Mutational analysis of a nanobody designed against a bacterial acylphosphatase

Target, a bacterial acylphosphatase: MKHLNIKIFGFVQGVNFRFFVEQKASELGIKGFVRNEPDGTVYVEAEAPDETLNKFVEFCKRGPTFAGVENTEIKESKFEHFSTFEIIG

Starting binder, a 126-residue nanobody: EVQLVESGGGVVQPGGSLRLSCAASGFTISDYDMYWYRQAAGIERELIASISDYGIINYVKSVKGRFTISRDNSENTMYLQMNSLRAEDTGLYYCAKERDTPDRPPGGGIDAYLYWGQGTLVTVSS

Co-folded model of the target and the binder:
Amino acid sequence: MKHLNIKIFGFVQGVNFRFFVEQKASELGIKGFVRNEPDGTVYVEAEAPDETLNKFVEFCKRGPTFAGVENTEIKESKFEHFSTFEIIG
Amino acid sequence: EVQLVESGGGVVQPGGSLRLSCAASGFTISDYDMYWYRQAAGIERELIASISDYGIINYVKSVKGRFTISRDNSENTMYLQMNSLRAEDTGLYYCAKERDTPDRPPGGGIDAYLYWGQGTLVTVSS
Repeated sequence: MKHLNIKIFGFVQGVNFRFFVEQKASELGIKGFVRNEPDGTVYVEAEAPDETLNKFVEFCKRGPTFAGVENTEIKESKFEHFSTFEIIG
Repeated sequence: EVQLVESGGGVVQPGGSLRLSCAASGFTISDYDMYWYRQAAGIERELIASISDYGIINYVKSVKGRFTISRDNSENTMYLQMNSLRAEDTGLYYCAKERDTPDRPPGGGIDAYLYWGQGTLVTVSS
């Protein structure tokens, strides 16, 4: 089990990105949250086994149809034991 | 109760302008990503413009430079100013609000995560 912090840059707010992320998290059994950030990015924290997180990251790098993902920053951090996946804000 | 009421549609000549309004009630418009979609006959609804809760604005390429999205938080209303209208812009125009996860209806795809207005018809005819 790992915990990833994922910051997603580009044309990513106002394109249903948070719903896309929540849908993929639900399909994969991932716990954590997703939110819009004031700087125009989308921020995700996700907890799952390594193989599952690798698949999830690839979905985040693509985004939904109307998104234009330009870059992602990924950091591993301390396991927080999320029990759900939430859309925040 | 969440409500979205579109208005301002009509018949206009090519090159003309229309201003659409989306009056919102039951929620604060600036707390959510808000969207304009359009649907031409026989085609799926397409996203054309959006404004995020942080005010980040996006347009699809076909309307960029001709359409302007805005909101008036004191009136709880979103607008779409449409200039240089073309026949291809003809269709039903919908505003939409994203749902929170706890309010999500059972089943469905990404469209199930949106609240929709009833639409306002825009006809561009020569």

The site centered on the target's Phe11 to Asn16 loop, the adjoining helix bearing Arg18, Phe19 and Glu22, and the strand around Asn36. Numbering runs sequentially along each chain and follows no antibody scheme. All structures and binding outcomes were predicted from computed interfaces, and none was measured. Each variant was built from and compared with the current lead, initially the starting binder.

The predicted outcome for Tyr35 to Glu, Glu98 to Tyr and Gly108 to Leu was a loss. In CDR1, Tyr35 had hydrogen-bonded to target Asn16, while in CDR3, Glu98 had formed a salt bridge with target Arg18 and Gly108 had grazed Gln23. Removing the charge pair may have hurt, but the variant had no reliable pose.

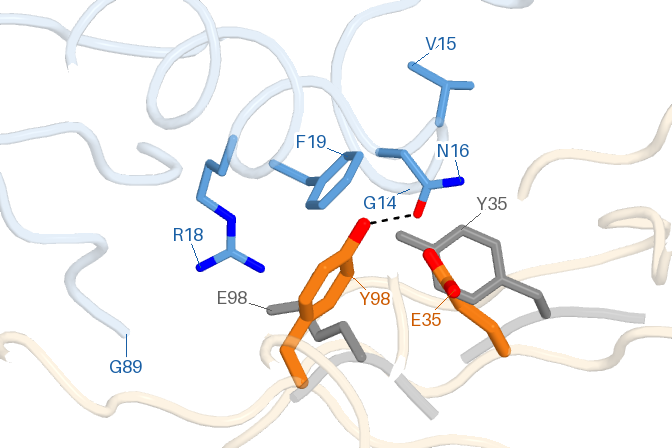
Glu98 to Tyr and Tyr35 to Glu near target Asn16, Arg18 and Phe19, with old side chains gray, new ones orange and target residues blue. Only one of the repeated predictions is pictured each time, with dashes for its possible hydrogen bonds; some don't hold up in repeat predictions, and the text doesn't count them.

Arg99 to Pro with Tyr113 to Phe probably left the nanobody binding less tightly, according to the model. Both lay in CDR3, where Arg99 had brushed target Phe19 and Tyr113 had packed against it. Proline may have distorted the loop, although the new arrangement was uncertain.

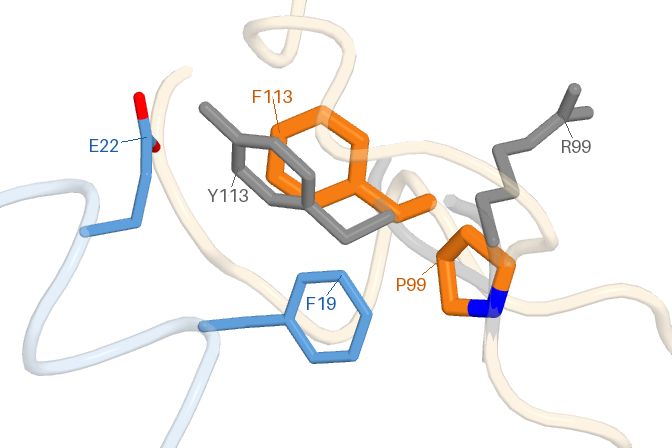
Tyr113 to Phe and Arg99 to Pro beside target Phe19 and Glu22.

The Ser52 to Ile mutant looked like a large step backward in predicted binding. This CDR2 serine had nestled against target Gln13 and hydrogen-bonded to it. No dependable pose emerged, but isoleucine lacks the hydroxyl and could have crowded this polar spot.

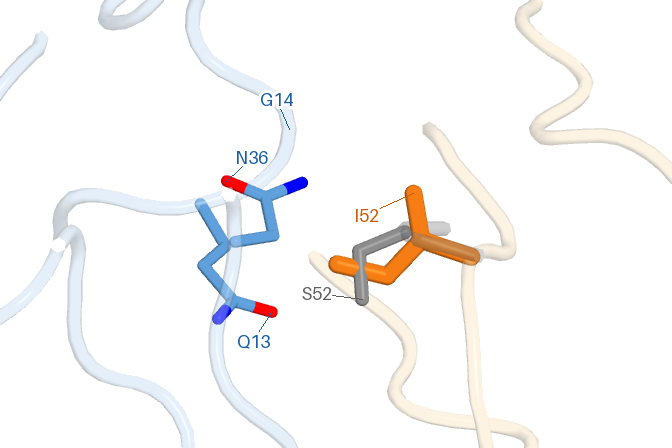
Ser52 to Ile near target Gln13, Gly14 and Asn36.

The Gly109 to Tyr form was predicted to perform worse than the current lead. The CDR3 glycine had only skimmed target Gln23, and the tyrosine could not be placed reliably, so contacts did not explain the loss.

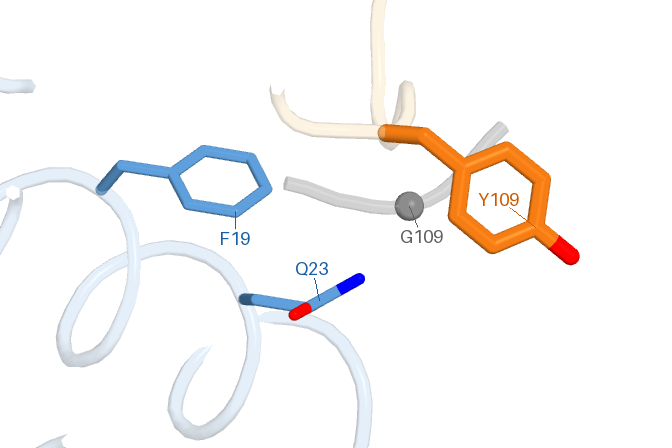
Gly109 to Tyr beside target Phe19 and Gln23.

In computed binding, Asp31 to Ser with Ser52 to Arg was a major step backward. Asp31 in CDR1 had scarcely reached target Gly89. The pose was unresolved, but the likelier cause was replacing the compact partner of target Gln13 with a long, charged side chain.

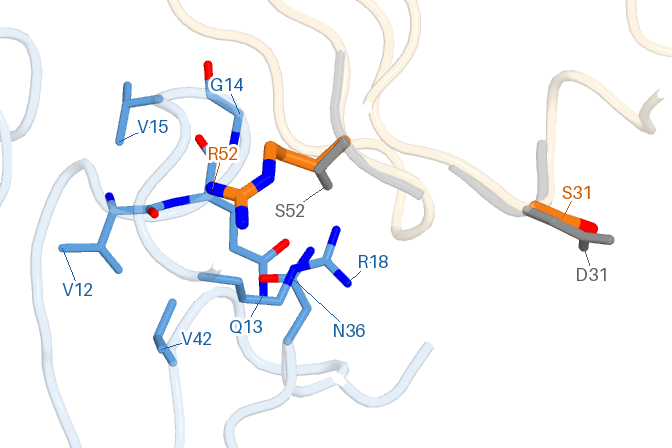
Ser52 to Arg and Asp31 to Ser, overlaid on the earlier design's pose near target Gln13, Arg18 and Asn36.

With Arg99 to Tyr and Gly108 to Tyr applied, binding was expected to be reduced. These CDR3 positions had made only marginal contact with target Phe19 and Gln23, respectively. Aromatic rings can add packing surface, but no trustworthy pose showed this, and the loss remained unexplained.

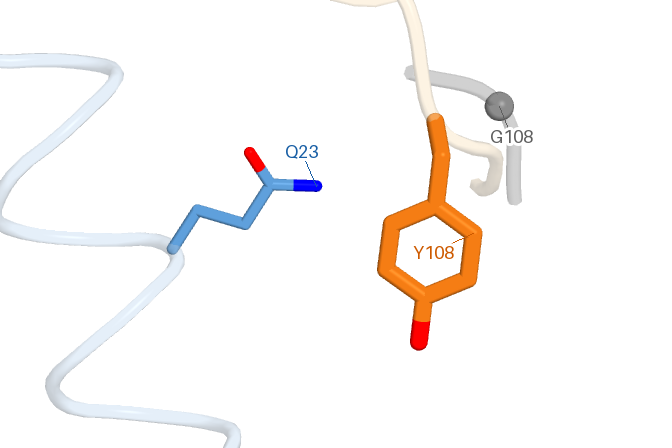
Gly108 to Tyr beside target Gln23.

The modeled outcome for Ile56 to Ser was a loss. In CDR2, Ile56 had rested against target Gln13 and Gly40. The smaller, polar serine presumably covered less of that surface, though its placement was uncertain.

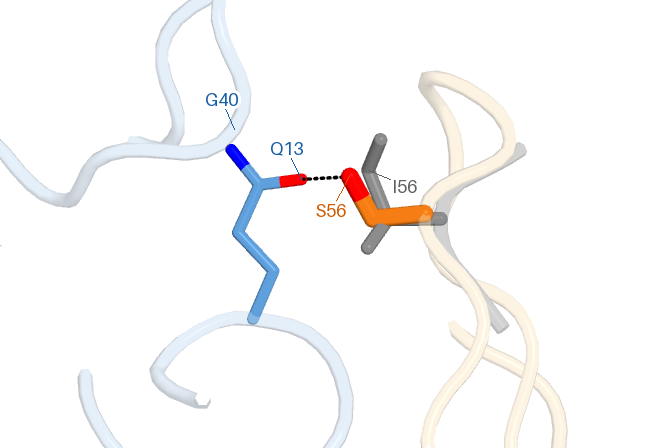
Ile56 to Ser near target Gln13 and Gly40.

Asp31 to Met with Ser50 to Asp was predicted to leave binding far weaker. Asp31 had been peripheral, whereas Ser50 in CDR2 had packed against target Gly14 and hydrogen-bonded to its backbone. A carboxylate may have been costly to bury there, but no reliable pose was available to check.

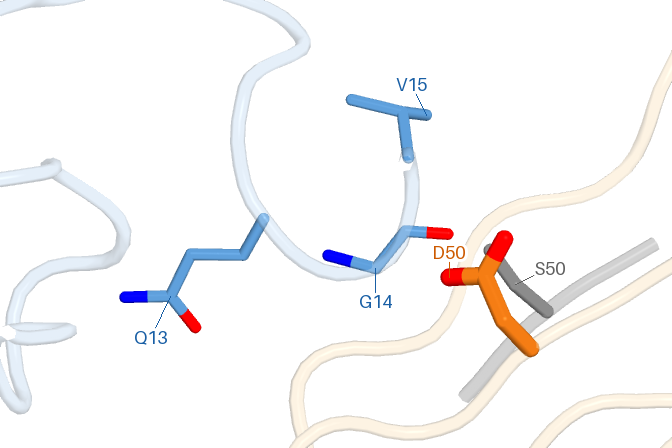
Ser50 to Asp beside target Gln13, Gly14 and Val15.

The mutant combining Ser52 to Gln, Glu98 to Tyr and Leu114 to His looked like a large setback in the model. It replaced the hydrogen-bonding partner of target Gln13, an acid paired with Arg18, and a CDR3 leucine that had grazed Asn16. The new contacts were undetermined, and no single mutation could be blamed.

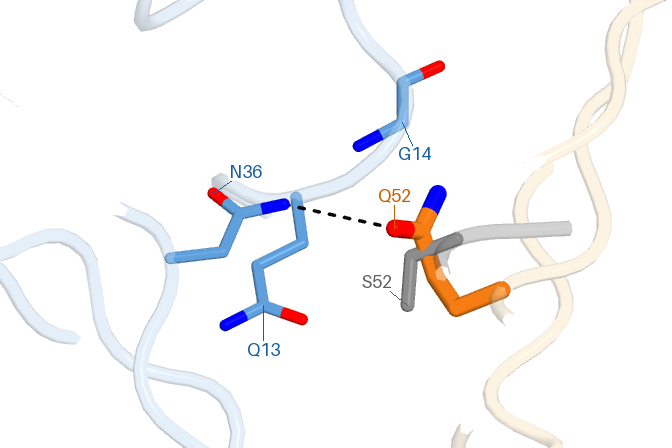
Ser52 to Gln near target Gln13, Gly14 and Asn36.

The form carrying Tyr35 to Gly, Tyr54 to Arg and Thr101 to Gln was predicted to perform better and became the current lead. In CDR2, Arg54 kept the tyrosine's packing against target Asn36, Glu37 and Pro38, reached Gln13, and hydrogen-bonded to the Asn36 backbone, as suits a long, flexible donor. Gly35 gave up contact with target Gly14 and Asn16, while position 101 in CDR3 traded a faint touch on Ile87 for one on Phe19. Elsewhere, binder Glu98 gained a hydrogen bond to target Asn16, and binder Pro102 settled against Phe19. The individual contributions were not separated.

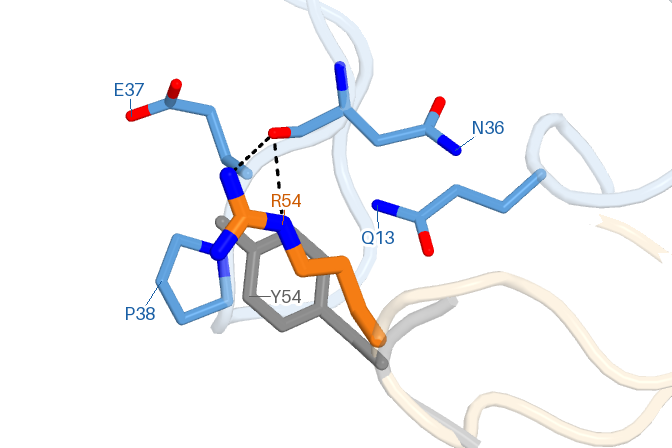
Tyr54 to Arg beside target Gln13, Asn36, Glu37 and Pro38.

In predicted binding, Arg104 to Ser was a large step backward from the new lead. The CDR3 arginine had formed a salt bridge with target Glu22, whereas the short, neutral serine made no lasting contact. Binder Glu98 also lost its bond to Asn16, and Pro102 its packing on Phe19, suggesting that the bridge had anchored the loop.

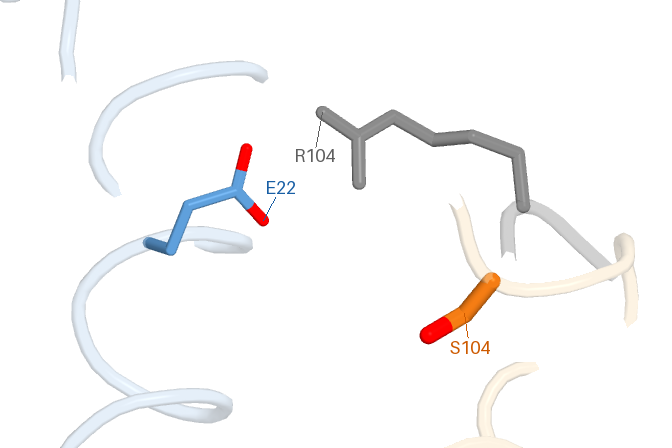
Arg104 to Ser beside target Glu22.

With Asn58 to Met, Tyr59 to Lys and Tyr113 to Ser applied, modeled binding was greatly reduced. In CDR2, Asn58 had lain against target Phe11 and hydrogen-bonded to the Gln13 backbone, while Tyr59 had no persistent contact. Tyr113 had packed against target Asn16 and Phe19 and hydrogen-bonded to Gln23. Losing the amide and that ring plausibly mattered, though the pose was uncertain.

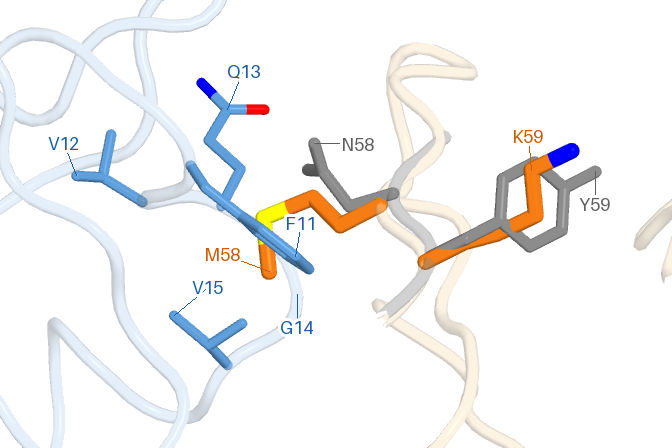
Asn58 to Met and Tyr59 to Lys, overlaid on the earlier design's pose along target Phe11 to Val15.

The predicted outcome for Leu114 to Asn was a large gain, and this variant became the current lead. Leucine had hardly touched target Asn16, but asparagine hydrogen-bonded to it. Facing the target's amide with a polar side chain of about leucine's size probably explained the benefit.

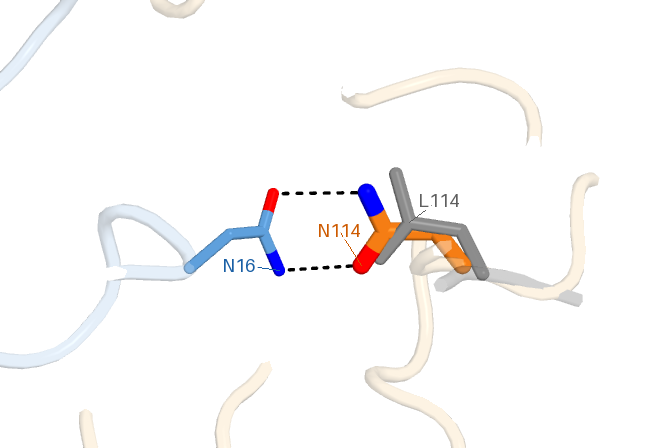
Leu114 to Asn beside target Asn16.

Pro102 to Ser with Tyr113 to Trp was predicted to leave the nanobody binding more tightly, and both mutations were carried forward. Trp113 retained packing against target Asn16, Phe19 and Phe20 and exchanged the hydrogen bond to Gln23 for packing. Ser102 lost the contact that proline had by then made with target Glu22, while binder Gln101 gained a hydrogen bond to the backbone of target Phe85. The broader ring, a freer loop or both may have helped.

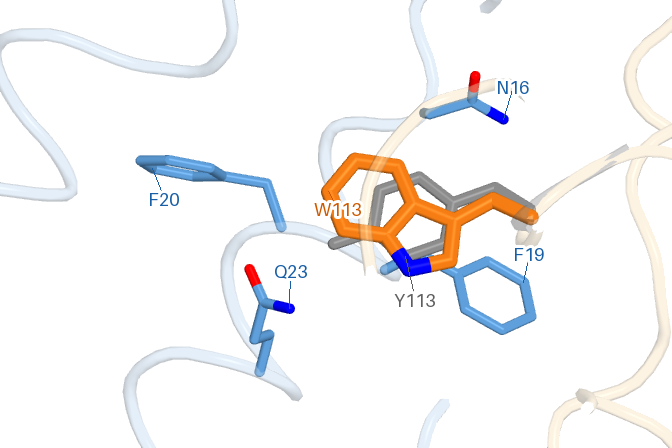
Tyr113 to Trp beside target Asn16, Phe19, Phe20 and Gln23.

The mutant pairing Asp33 to Gly with Arg54 to Ala looked like a large step backward in computed binding. Asp33 in CDR1 had formed a salt bridge with target Arg18 and hydrogen bonds to Asn36 and the Gly14 backbone. Arg54 had spanned target Gln13 and Asn36 to Pro38. No reliable pose resulted, and such small replacements were unlikely to preserve this network.

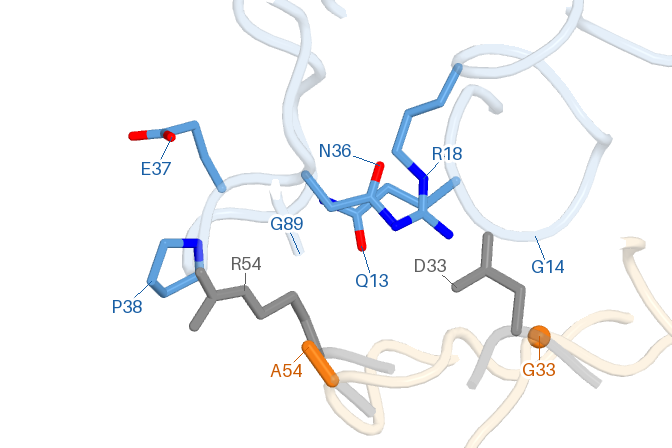
Arg54 to Ala and Asp33 to Gly near target Gly14, Arg18, Asn36 and Pro38.

The Ser52 to Asp form was predicted to perform far worse than the current lead. Aspartate lost the hydrogen bond to target Gln13 and only brushed Gln13 and Asn36. Its binder neighbors also suffered: Asp33 lost its bond to Asn36, Ser50 its bond to the Gly14 backbone, and Asp53 its salt bridge with Arg18. New packing of binder Leu47 and Val60 against target Phe11 did not compensate. Added bulk, shared by every replacement tried here, may have been compounded by repulsion from the nearby aspartates.

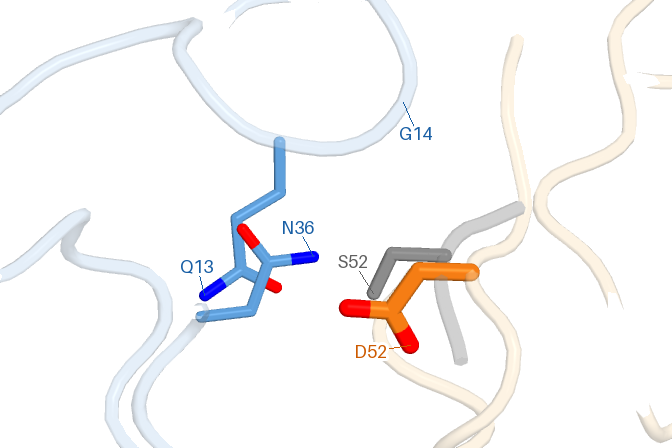
Ser52 to Asp near target Gln13, Gly14 and Asn36.

The best design combined Tyr35 to Gly, Tyr54 to Arg, Thr101 to Gln, Pro102 to Ser, Tyr113 to Trp and Leu114 to Asn. Its interface was modeled with confidence, and its predicted binding was far better than the starting binder's.

Final sequence: EVQLVESGGGVVQPGGSLRLSCAASGFTISDYDMGWYRQAAGIERELIASISDRGIINYVKSVKGRFTISRDNSENTMYLQMNSLRAEDTGLYYCAKERDQSDRPPGGGIDAWNYWGQGTLVTVSS

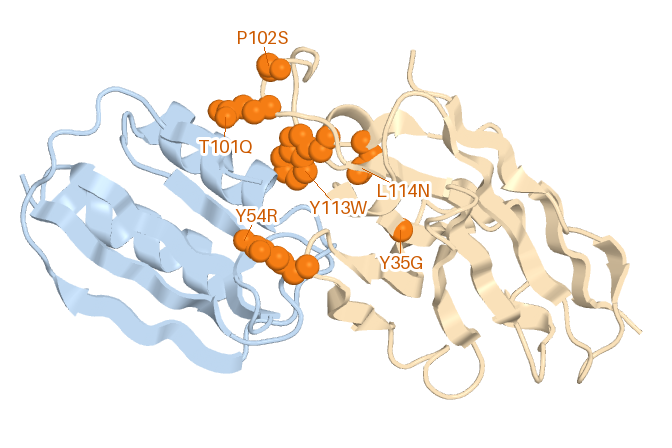
The final complex, with the target pale blue, the binder pale orange and the mutated side chains as orange spheres.

Overall, the predictions favored compact hydrogen-bonding residues against the target's Gln13 to Asn16 stretch, most clearly binder Ser52 and Asn114, and probably Ser50 and Asn58. They also favored nonpolar packing from Ile56 and a positive charge at position 104 opposite target Glu22. Evidence from combined mutations supported acids at binder positions 33 and 98 facing target Arg18, a long donor at 54 near Asn36, and a broad aromatic ring at 113 over Phe19 and Phe20. The predictions argued against enlarging Ser52, removing the salt bridges, or putting bulky residues in place of binder Gly108 and Gly109.